Recognition of a cyanobacterial methyltransferase by an antibody Fv

A binder at this site had to satisfy several kinds of chemistry at once. The target, a class I SAM-dependent methyltransferase from Aphanizomenonaceae or possibly one domain of it, presented a proline-rich loop between helices and strands. Prolines offer nonpolar rings but no backbone NH, while the flanking surfaces mixed acids, bases and amides that are costly to bury without partners. Every structure here was predicted, and every binding outcome was computed from those structures rather than measured.

Target sequence: MTNSLTYREYFDIVVVFGVLHHLDDIEAEKLFKLAHTALKPGGRLVAVENCYTDNQSPIARWIISKDRGQNVRDEKGYLNLGYNLFPPPHTSCNIRHDLLRIPYTHIIIESIKPD

Starting Fv: VH: QVQLQQSGPGLVKPSGTLSLTCAVSGASVSDNAYLSWVRQSPGRGLEWIGGISAFEITTYSPSLKSRVTMSVDQPKNQFSLHLTSVTAADTAVYYCARWQYVDQYWGQGTLVTVSS VL: DIQLTQSPSSLSVSVGDRVTITCRASQAVGKRLAWYQQKPGKAPKLLLYAASNLQSGVPSRFSGSGSGTDFTLTISSLQPEDFATYYCQHRFRGIFFGGGTKVEIK

In silico complex, binder last:
Amino acid sequence: MTNSLTYREYFDIVVVFGVLHHLDDIEAEKLFKLAHTALKPGGRLVAVENCYTDNQSPIARWIISKDRGQNVRDEKGYLNLGYNLFPPPHTSCNIRHDLLRIPYTHIIIESIKPD
Amino acid sequence: QVQLQQSGPGLVKPSGTLSLTCAVSGASVSDNAYLSWVRQSPGRGLEWIGGISAFEITTYSPSLKSRVTMSVDQPKNQFSLHLTSVTAADTAVYYCARWQYVDQYWGQGTLVTVSS
Amino acid sequence: DIQLTQSPSSLSVSVGDRVTITCRASQAVGKRLAWYQQKPGKAPKLLLYAASNLQSGVPSRFSGSGSGTDFTLTISSLQPEDFATYYCQHRFRGIFFGGGTKVEIK
């Protein structure tokens, strides 16, 4: 317990790959808080998750619906998780349909810790 | 249903402080949303001034950072802008906005004139 | 800071014309670009986000394209209600607007 210390302002980058869609909103917010604490001012959080989008390939949507994570979200759902700590001027996203050879959709979120 | 209503004086003397308030109805300032101010003048077009989150994380335009502060009044469901040491260059229409990804609501705009 | 340069600054056009407005970023912003419409005396209204995604309630005659530094807003057949000023905006390491493009009736 005493050496479960959270790193504070230690990292230039924190990467979260395929984690948020397994976490409910409370757990995900705790992850954003942990990342925010661990990042240096100006440091970046990068998250990559599967994502539901309007007008995505029906095949891609079906494949993603079979994911065992219970918290696959759309763009708004993922972006809202961190807005209080990583406001929109410091948070952006990019939707990709081409990161796998199969029909699939990802969101890439970049959040920058304010100075 | 969500509405933003601006208030504050439309005339400010040079070197004074410009102060505006935005009252929110139909939504809470405590929600996960970005509460921002944007101004518009003939010479500068649209210019983002800054914003504040419900956790009071502020972000300010670099050009205005030294003169701007923002605050949230959760009991009154309002947020505010203060811009100090104003000059004629600060004459503009000021808008407040509430933004939740692509869901955006804007105030009606307030013309603030800086004049002696 | 990543600056946005819009062109043209103004257009004189007729109802039914195809309108093309461009926006160039001084550094790459990916697809983190939005388009706004503003009519006189009104607040800006979001038209497109993420370069090409149409906001709910916006007519399909509006479309957007581009990535990186070069972006285009297209109105396929201009309607009377489309006379307005159009702004691009990016939200990458700050919030910045382009200088605007005024679309006027000829």

Numbering runs sequentially along each chain, not by an antibody scheme. Binder residues are marked heavy or light, and all others are the target's. Each step was compared with the reference, the best design up to that point, which changed only where stated.

The first step changed heavy Ala33 to Gly and light Gly94 to Lys. The alanine grazed the target's Asn84, and the glycine made a backbone-to-backbone hydrogen bond with Pro89. When both mutations were applied, predicted binding went down sharply. No reliable complex emerged. The added glycine may have loosened its loop, or the lysine may have crowded a close backbone approach.

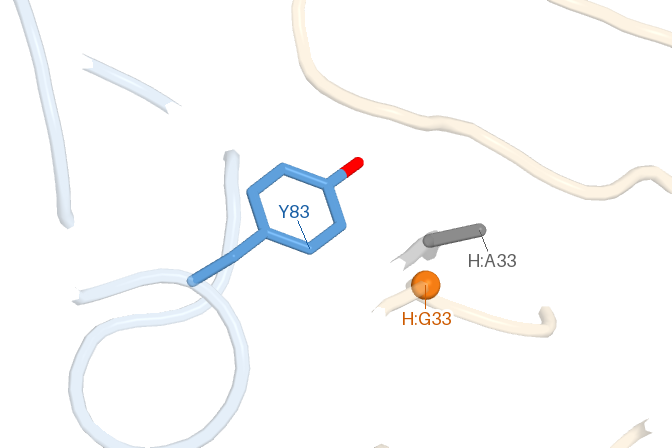
Heavy Ala33 to Gly near target Tyr83, with the old side chain gray, the new one orange and target residues blue. Dashes in these pictures mark polar contacts in a single prediction; the discussion ignores those that don't recur across predictions.

Light Gly94 to Lys was next paired with heavy Tyr101 to Phe. This tyrosine hydrogen-bonded to Glu75 and lay against Glu75, Lys76 and Leu79 on a target helix. With this pair, modelled binding weakened greatly, and the Fv could not be placed with confidence. The shared lysine became the likelier suspect, although it was never tested alone.

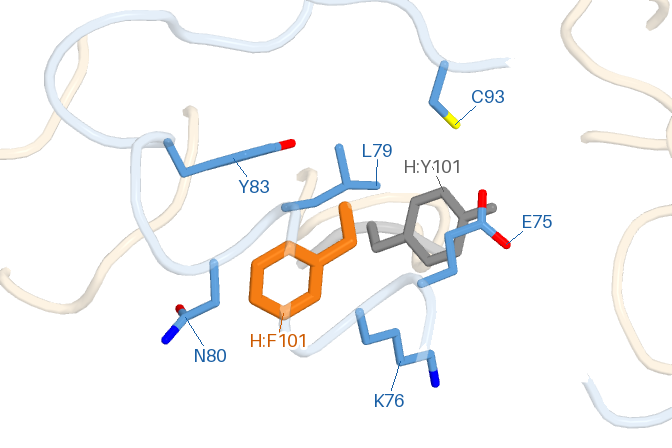
Heavy Tyr101 to Phe beside target Glu75, Lys76 and Leu79.

Heavy Tyr101 to Lys replaced the same helix-facing ring, accompanied by light Lys31 to Asn at a position without steady target contact. These changes greatly decreased predicted affinity and left the binding mode uncertain. Lysine might in principle pair with Glu75, but it probably covered Leu79 poorly and brought positive charge near Lys76.

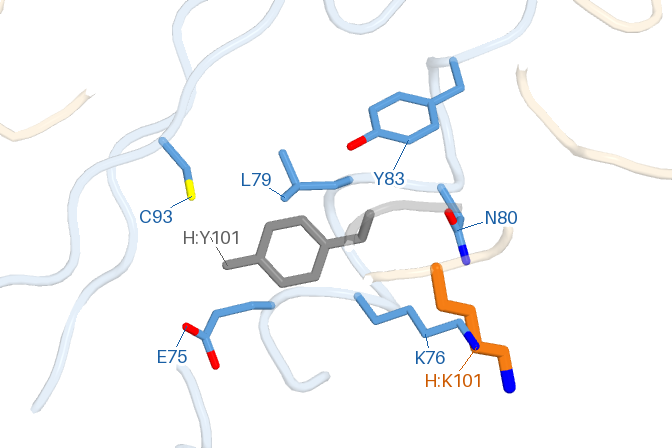
Heavy Tyr101 to Lys, laid onto the earlier pose, near target Glu75, Lys76 and Leu79.

The fourth step combined heavy Asn32 to His, heavy Ile57 to Thr, light Arg91 to Gln and light Gly94 to Arg. The asparagine hydrogen-bonded to Asn84, the isoleucine rested on Pro87 and Pro114, the arginine brushed Pro88, Pro89 and Thr91, and the glycine bonded to Pro89. The model suggested that affinity was far lower than before. With no dependable structure, blame could not be assigned, but a long side chain had again replaced the glycine.

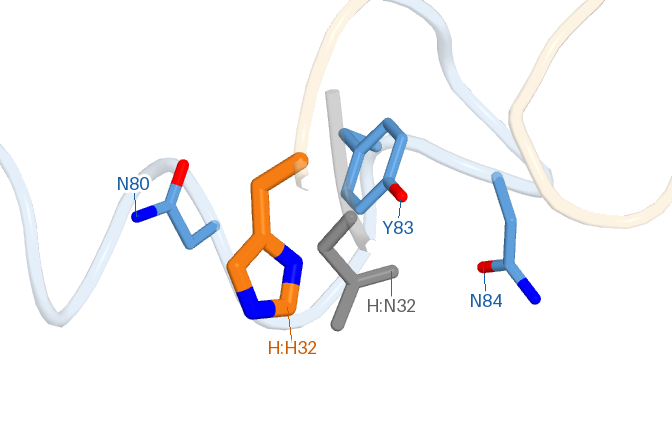
Heavy Asn32 to His near target Asn80, Tyr83 and Asn84.

Heavy Phe55 to Tyr came with heavy Val102 to Pro. The phenylalanine lay against Asn84 and Leu85, while the valine had no consistent contact. The variant behaved in prediction as an improved binder and became the reference. Tyrosine kept the ring contacts and added a hydrogen bond to Glu29. Proline took over packing against Lys76 from heavy Tyr101, whose backbone now bonded to Asn80. Either the new hydroxyl or a stiffer loop could have contributed.

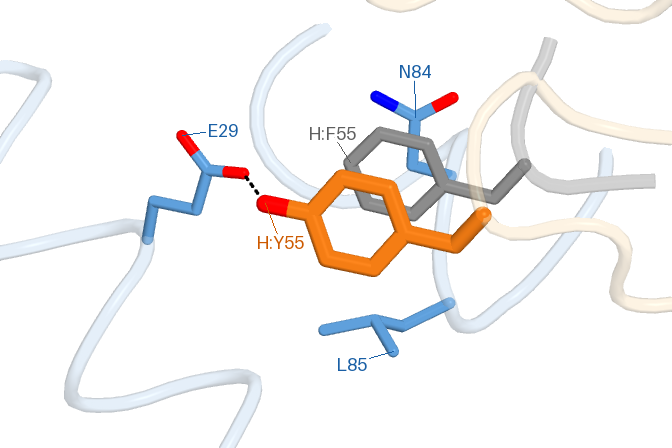
Heavy Phe55 to Tyr with target Glu29, Asn84 and Leu85.

The next mutations were heavy Asp31 to His, at a residue grazing Asn84, and light Ile95 to Thr, at one resting on Pro89. With these introduced, computed affinity fell steeply, and no trustworthy arrangement remained. A smaller, more polar threonine plausibly made a poor cover for the proline ring, though the histidine may also have mattered.

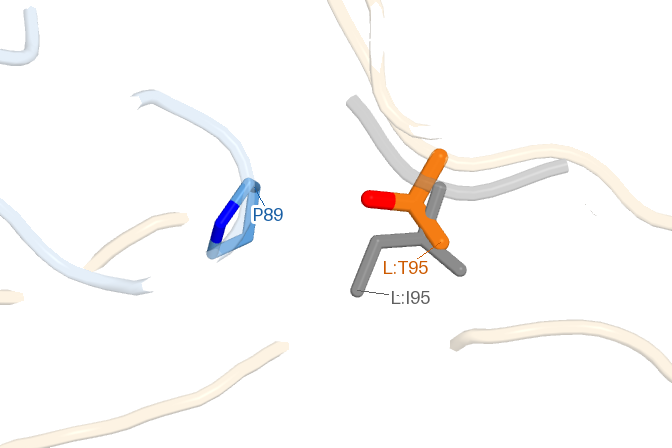
Light Ile95 to Thr, laid onto the earlier pose, beside target Pro89.

The seventh step made heavy Ala54 to Arg, heavy Gln100 to Leu, heavy Tyr101 to Phe and light Phe92 to Tyr. The alanine's backbone bonded to Asn84, and the tyrosine's hydroxyl to Glu75. The glutamine only skimmed Asn80 and Tyr83, as the phenylalanine did Pro89. When all four were applied, predicted binding stayed about flat. Arginine formed a salt bridge with Glu29, leucine met Asn80, and the new tyrosine met Ile112. Heavy Phe101 kept the helix packing without the Glu75 bond, and bonds to Asn84 were also lost. Gains and losses may have cancelled, but in this setting the hydroxyl appeared dispensable.

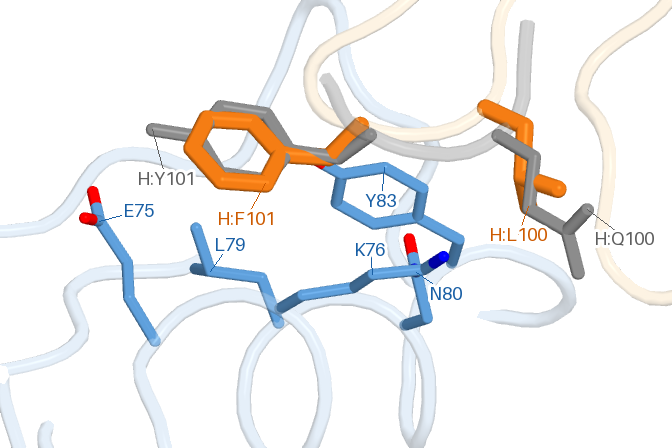
Heavy Tyr101 to Phe and heavy Gln100 to Leu with target Glu75, Lys76, Leu79, Asn80 and Tyr83.

Heavy Tyr34 to Trp and light Ile95 to Leu both concerned the proline loop, where the tyrosine covered Pro87, Pro88 and Pro89 and the isoleucine touched Pro89. With these mutations, modelled binding held roughly steady. Both replacements kept their predecessors' contacts, suggesting that this surface accepted more than one aromatic or aliphatic shape.

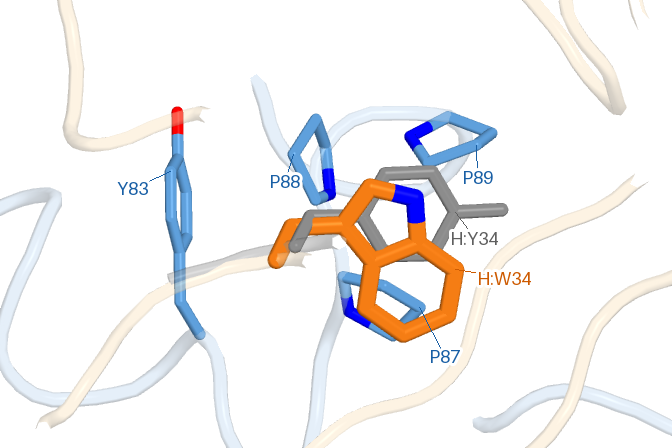
Heavy Tyr34 to Trp against target Pro87, Pro88 and Pro89.

The ninth step brought heavy Tyr34 to Ile, heavy Tyr55 to Lys, light Arg32 to Tyr and light Arg93 to Val. The tyrosines had engaged the prolines and the Glu29 region, respectively. Light Arg32 bonded to Ser92 and paired with Glu110, while light Arg93 sat near the like-charged Arg44. The changes decreased predicted affinity severely, leaving no credible pose. Losing two interface rings at once may have outweighed any relief from repulsion.

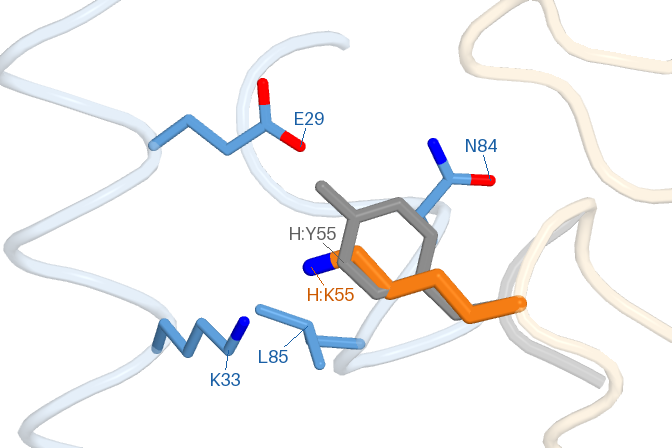
Heavy Tyr55 to Lys, laid onto the earlier pose, near target Glu29, Lys33, Asn84 and Leu85.

Heavy Ala54 to Gln, heavy Thr58 to His, heavy Tyr101 to Met and light Ile95 to Phe followed. The alanine bonded to Asn84, the threonine lacked steady contact, the tyrosine held Glu75, Leu79, Asn80 and Tyr83, and the isoleucine touched Pro89. The model suggested lower affinity than before. Phenylalanine reached both Pro88 and Pro89, but methionine left Glu75 and Asn80 for a position nearer Pro88. Hydrogen bonds to Asn84 and Glu29 also disappeared, so the heavy chain may have been seated less well.

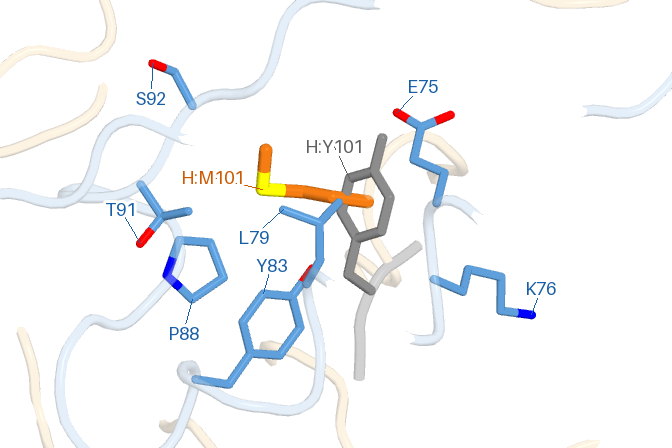
Heavy Tyr101 to Met among target Glu75, Leu79, Tyr83 and Pro88.

Light Ile95 to Phe, beside Pro89, was then combined with light Arg32 to Asn, replacing the partner of Ser92 and Glu110. This variant was predicted to be a better binder and became the reference. Asparagine merely brushed Ser92 and Cys93, so the salt bridge was evidently not essential. Phenylalanine again spanned Pro88 and Pro89, heavy Thr59 reached Pro87, and heavy Trp99 bonded to Tyr83, although some bonds to Asn84 were lost. Fuller coverage of the prolines was a plausible cause, but neither mutation was isolated.

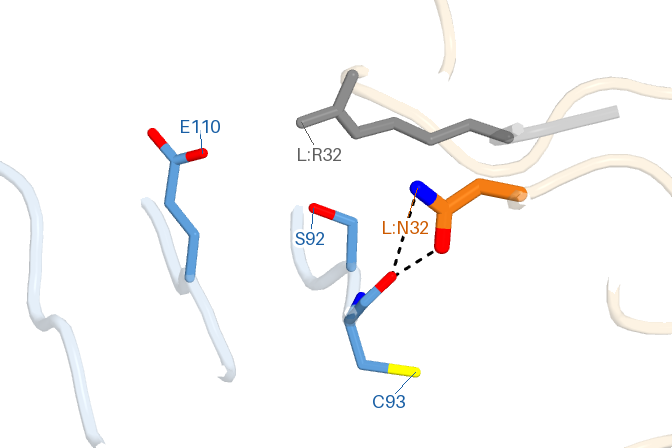
Light Arg32 to Asn near target Ser92, Cys93 and Glu110.

The twelfth step changed heavy Ile57 to Met and light Arg93 to Met. The isoleucine now lay against Leu85 and Pro114, and the arginine against Ile112. With the two methionines introduced, expected affinity fell sharply, and the complex could not be modelled reliably. Nonpolar character alone apparently did not suffice; the isoleucine's branched shape or the arginine's charge may have been needed.

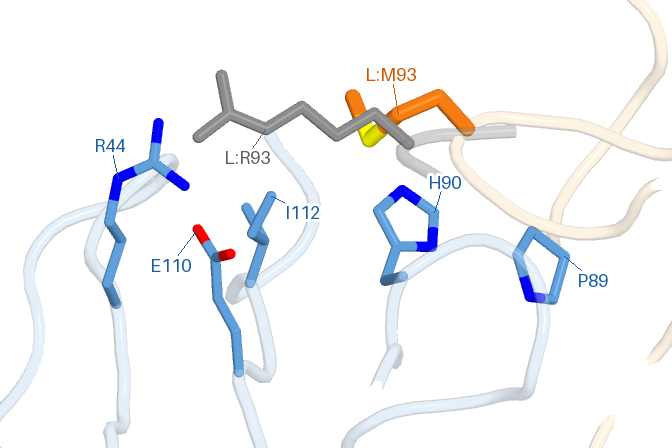
Light Arg93 to Met near target Arg44, Glu110 and Ile112.

Heavy Ile57 to Phe altered the same contact with Leu85 and Pro114, alongside heavy Pro102 to Gln at the residue touching Lys76. When these were applied, computed binding went far down, again without a convincing pose. The ring may have been too bulky, or glutamine may have relaxed a loop that proline had restrained.

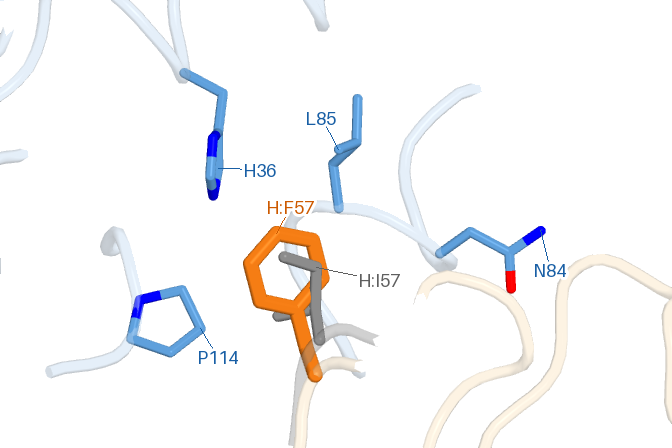
Heavy Ile57 to Phe near target His36, Leu85 and Pro114.

Heavy Ser53 to Gly was joined by light Phe92 to Asp. The serine touched Asn84 and bonded to its backbone, whereas the phenylalanine just grazed Pro89 and Ser92. With this pair, predicted binding weakened. Glycine made no steady contact, aspartate only skimmed Pro89 and Ile112, and heavy Asn32 lost its bonds to the backbone of Tyr83 and Asn84. New light-chain bonds to Glu75 and Pro88 apparently did not compensate.

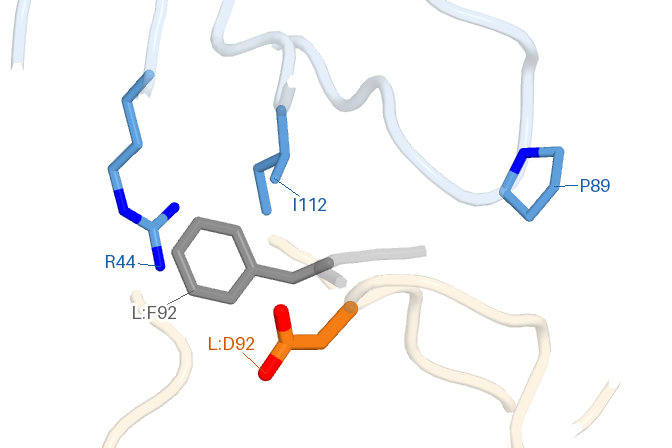
Light Phe92 to Asp near target Arg44, Pro89 and Ile112, with the old binder laid onto the new pose.

The fifteenth step made heavy Ser53 to Arg and light Arg93 to Pro, replacing partners of Asn84 and Ile112, respectively. The changes strongly decreased modelled affinity, and no well-defined complex was found. Arginine may not have fitted the serine's space, and proline could have distorted the backbone next to light Gly94.

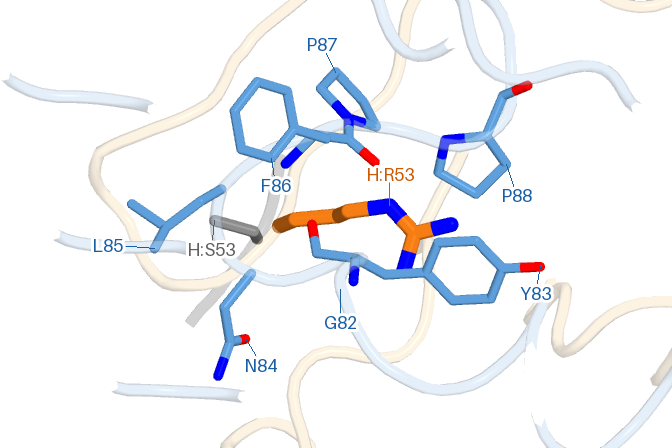
Heavy Ser53 to Arg, laid onto the earlier pose, near target Tyr83, Asn84 and Pro87.

Next came heavy Tyr55 to Lys, heavy Thr58 to Val, heavy Tyr101 to His and light Asn32 to Glu. The tyrosines held the Glu29 and Glu75 regions, the threonine brushed Pro114, and the asparagine brushed Ser92 and Cys93. The model suggested that affinity ended far lower. Histidine kept most helix contacts, including the Glu75 bond, glutamate touched Ser92, and valine found no steady partner. Lysine retained only Asn84, losing Glu29 and Leu85, which pointed to the missing ring at heavy position 55 as one likely cause.

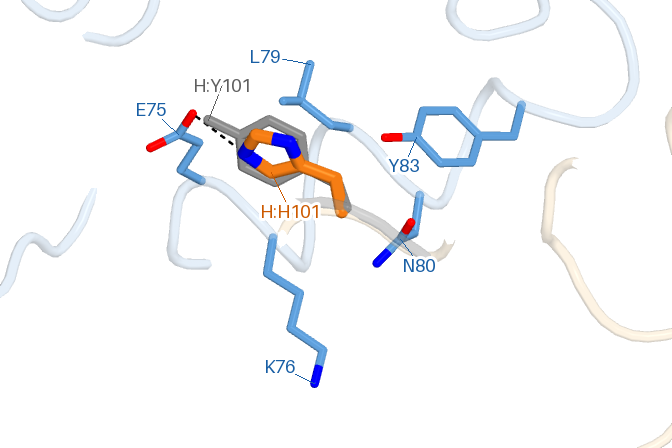
Heavy Tyr101 to His with target Glu75, Leu79, Asn80 and Tyr83.

The seventeenth step changed light Gly30 to Tyr, light Asn53 to Ser, light Arg91 to Asn and light Phe92 to His. The glycine had no steady contact, and the others only grazed the target, at Glu75, at Thr91 and Ser92, and at Pro89 and Ser92, respectively. The variant behaved as a stronger predicted binder and became the reference. Tyrosine lay against Asn94, asparagine bonded to the backbone of Pro88 and Thr91, histidine bonded to Ser92, and serine stood clear. Heavy Asn32 exchanged several bonds to the target backbone for one to Asn84. Compact polar groups probably suited the exposed strand, though the credit belonged to the set.

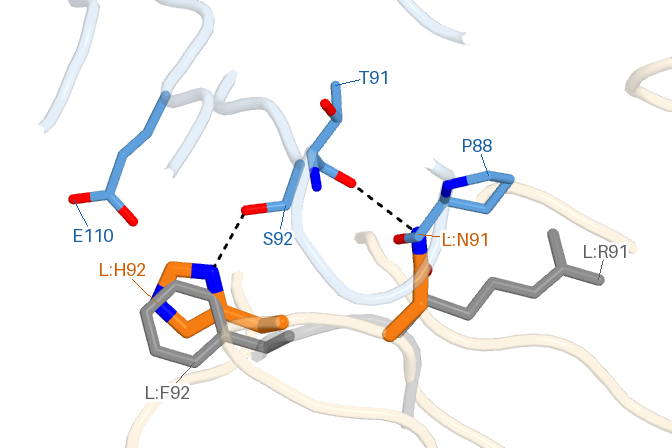
Light Arg91 to Asn and light Phe92 to His with target Pro88, Thr91 and Ser92.

Heavy Asn32 to Leu and heavy Pro102 to Arg replaced a hydrogen-bond partner of Asn84 and the ring touching Lys76. With these introduced, predicted affinity fell greatly. Leucine settled against Asn80 and Tyr83, arginine made no steady contact, and heavy Tyr101 lost its backbone bond to Asn80. The missing amide and a less constrained loop were both plausible causes.

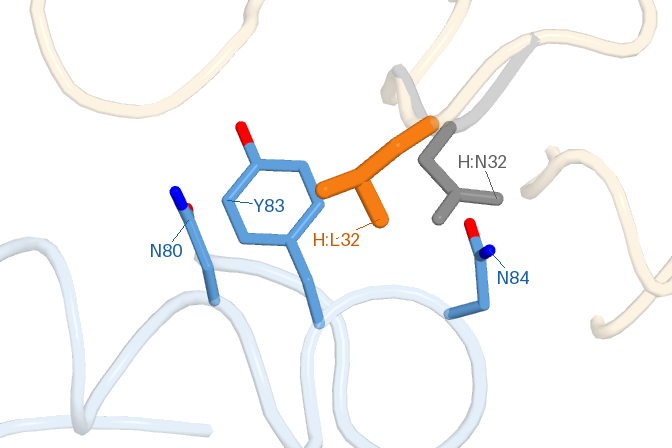
Heavy Asn32 to Leu near target Asn80, Tyr83 and Asn84.

The best design was the reference from the seventeenth step, which also carried the mutations of the fifth and eleventh. It had a confidently modelled interface and was predicted to bind far better than the starting Fv.

Final Fv: VH: QVQLQQSGPGLVKPSGTLSLTCAVSGASVSDNAYLSWVRQSPGRGLEWIGGISAYEITTYSPSLKSRVTMSVDQPKNQFSLHLTSVTAADTAVYYCARWQYPDQYWGQGTLVTVSS VL: DIQLTQSPSSLSVSVGDRVTITCRASQAVYKNLAWYQQKPGKAPKLLLYAASSLQSGVPSRFSGSGSGTDFTLTISSLQPEDFATYYCQHNHRGFFFGGGTKVEIK

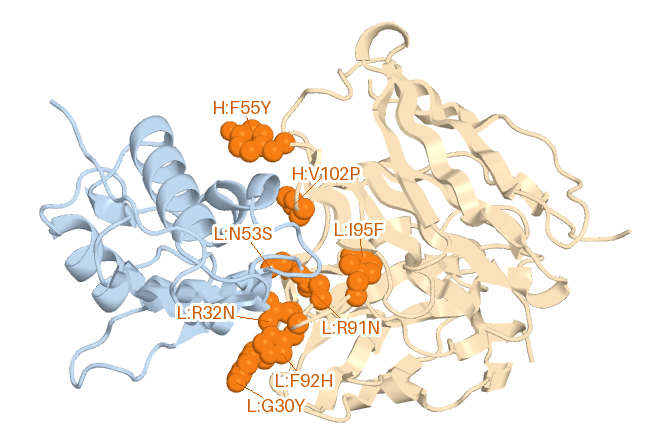
The final complex, with the target pale blue, the binder pale orange and side chains that differ from the start as orange spheres.

For this target, the predictions favored rings over the Pro87 to Pro89 loop, with Tyr or Trp at heavy 34 and Phe at light 95, supported by heavy Trp48, Ile57 and Trp99 and by light Gly94 for the close backbone bond. Along the helices they favored Tyr at heavy 55 toward Glu29, Tyr or perhaps Phe at heavy 101 over Leu79, and Pro at heavy 102. Small polar side chains served Asn84 from heavy 32 and 53. On the strand side, light Asn32, Asn91 and His92 supplied hydrogen bonds, light Tyr30 covered Asn94, and light Arg93 paired with Glu110 despite nearby Arg44. The predictions disfavored long basic side chains at light 94 and heavy 53, 55, 101 and 102, a small polar residue at light 95, and replacement of heavy Ile57 or light Arg93. Because mutations always came in groups, each of these preferences remained an inference.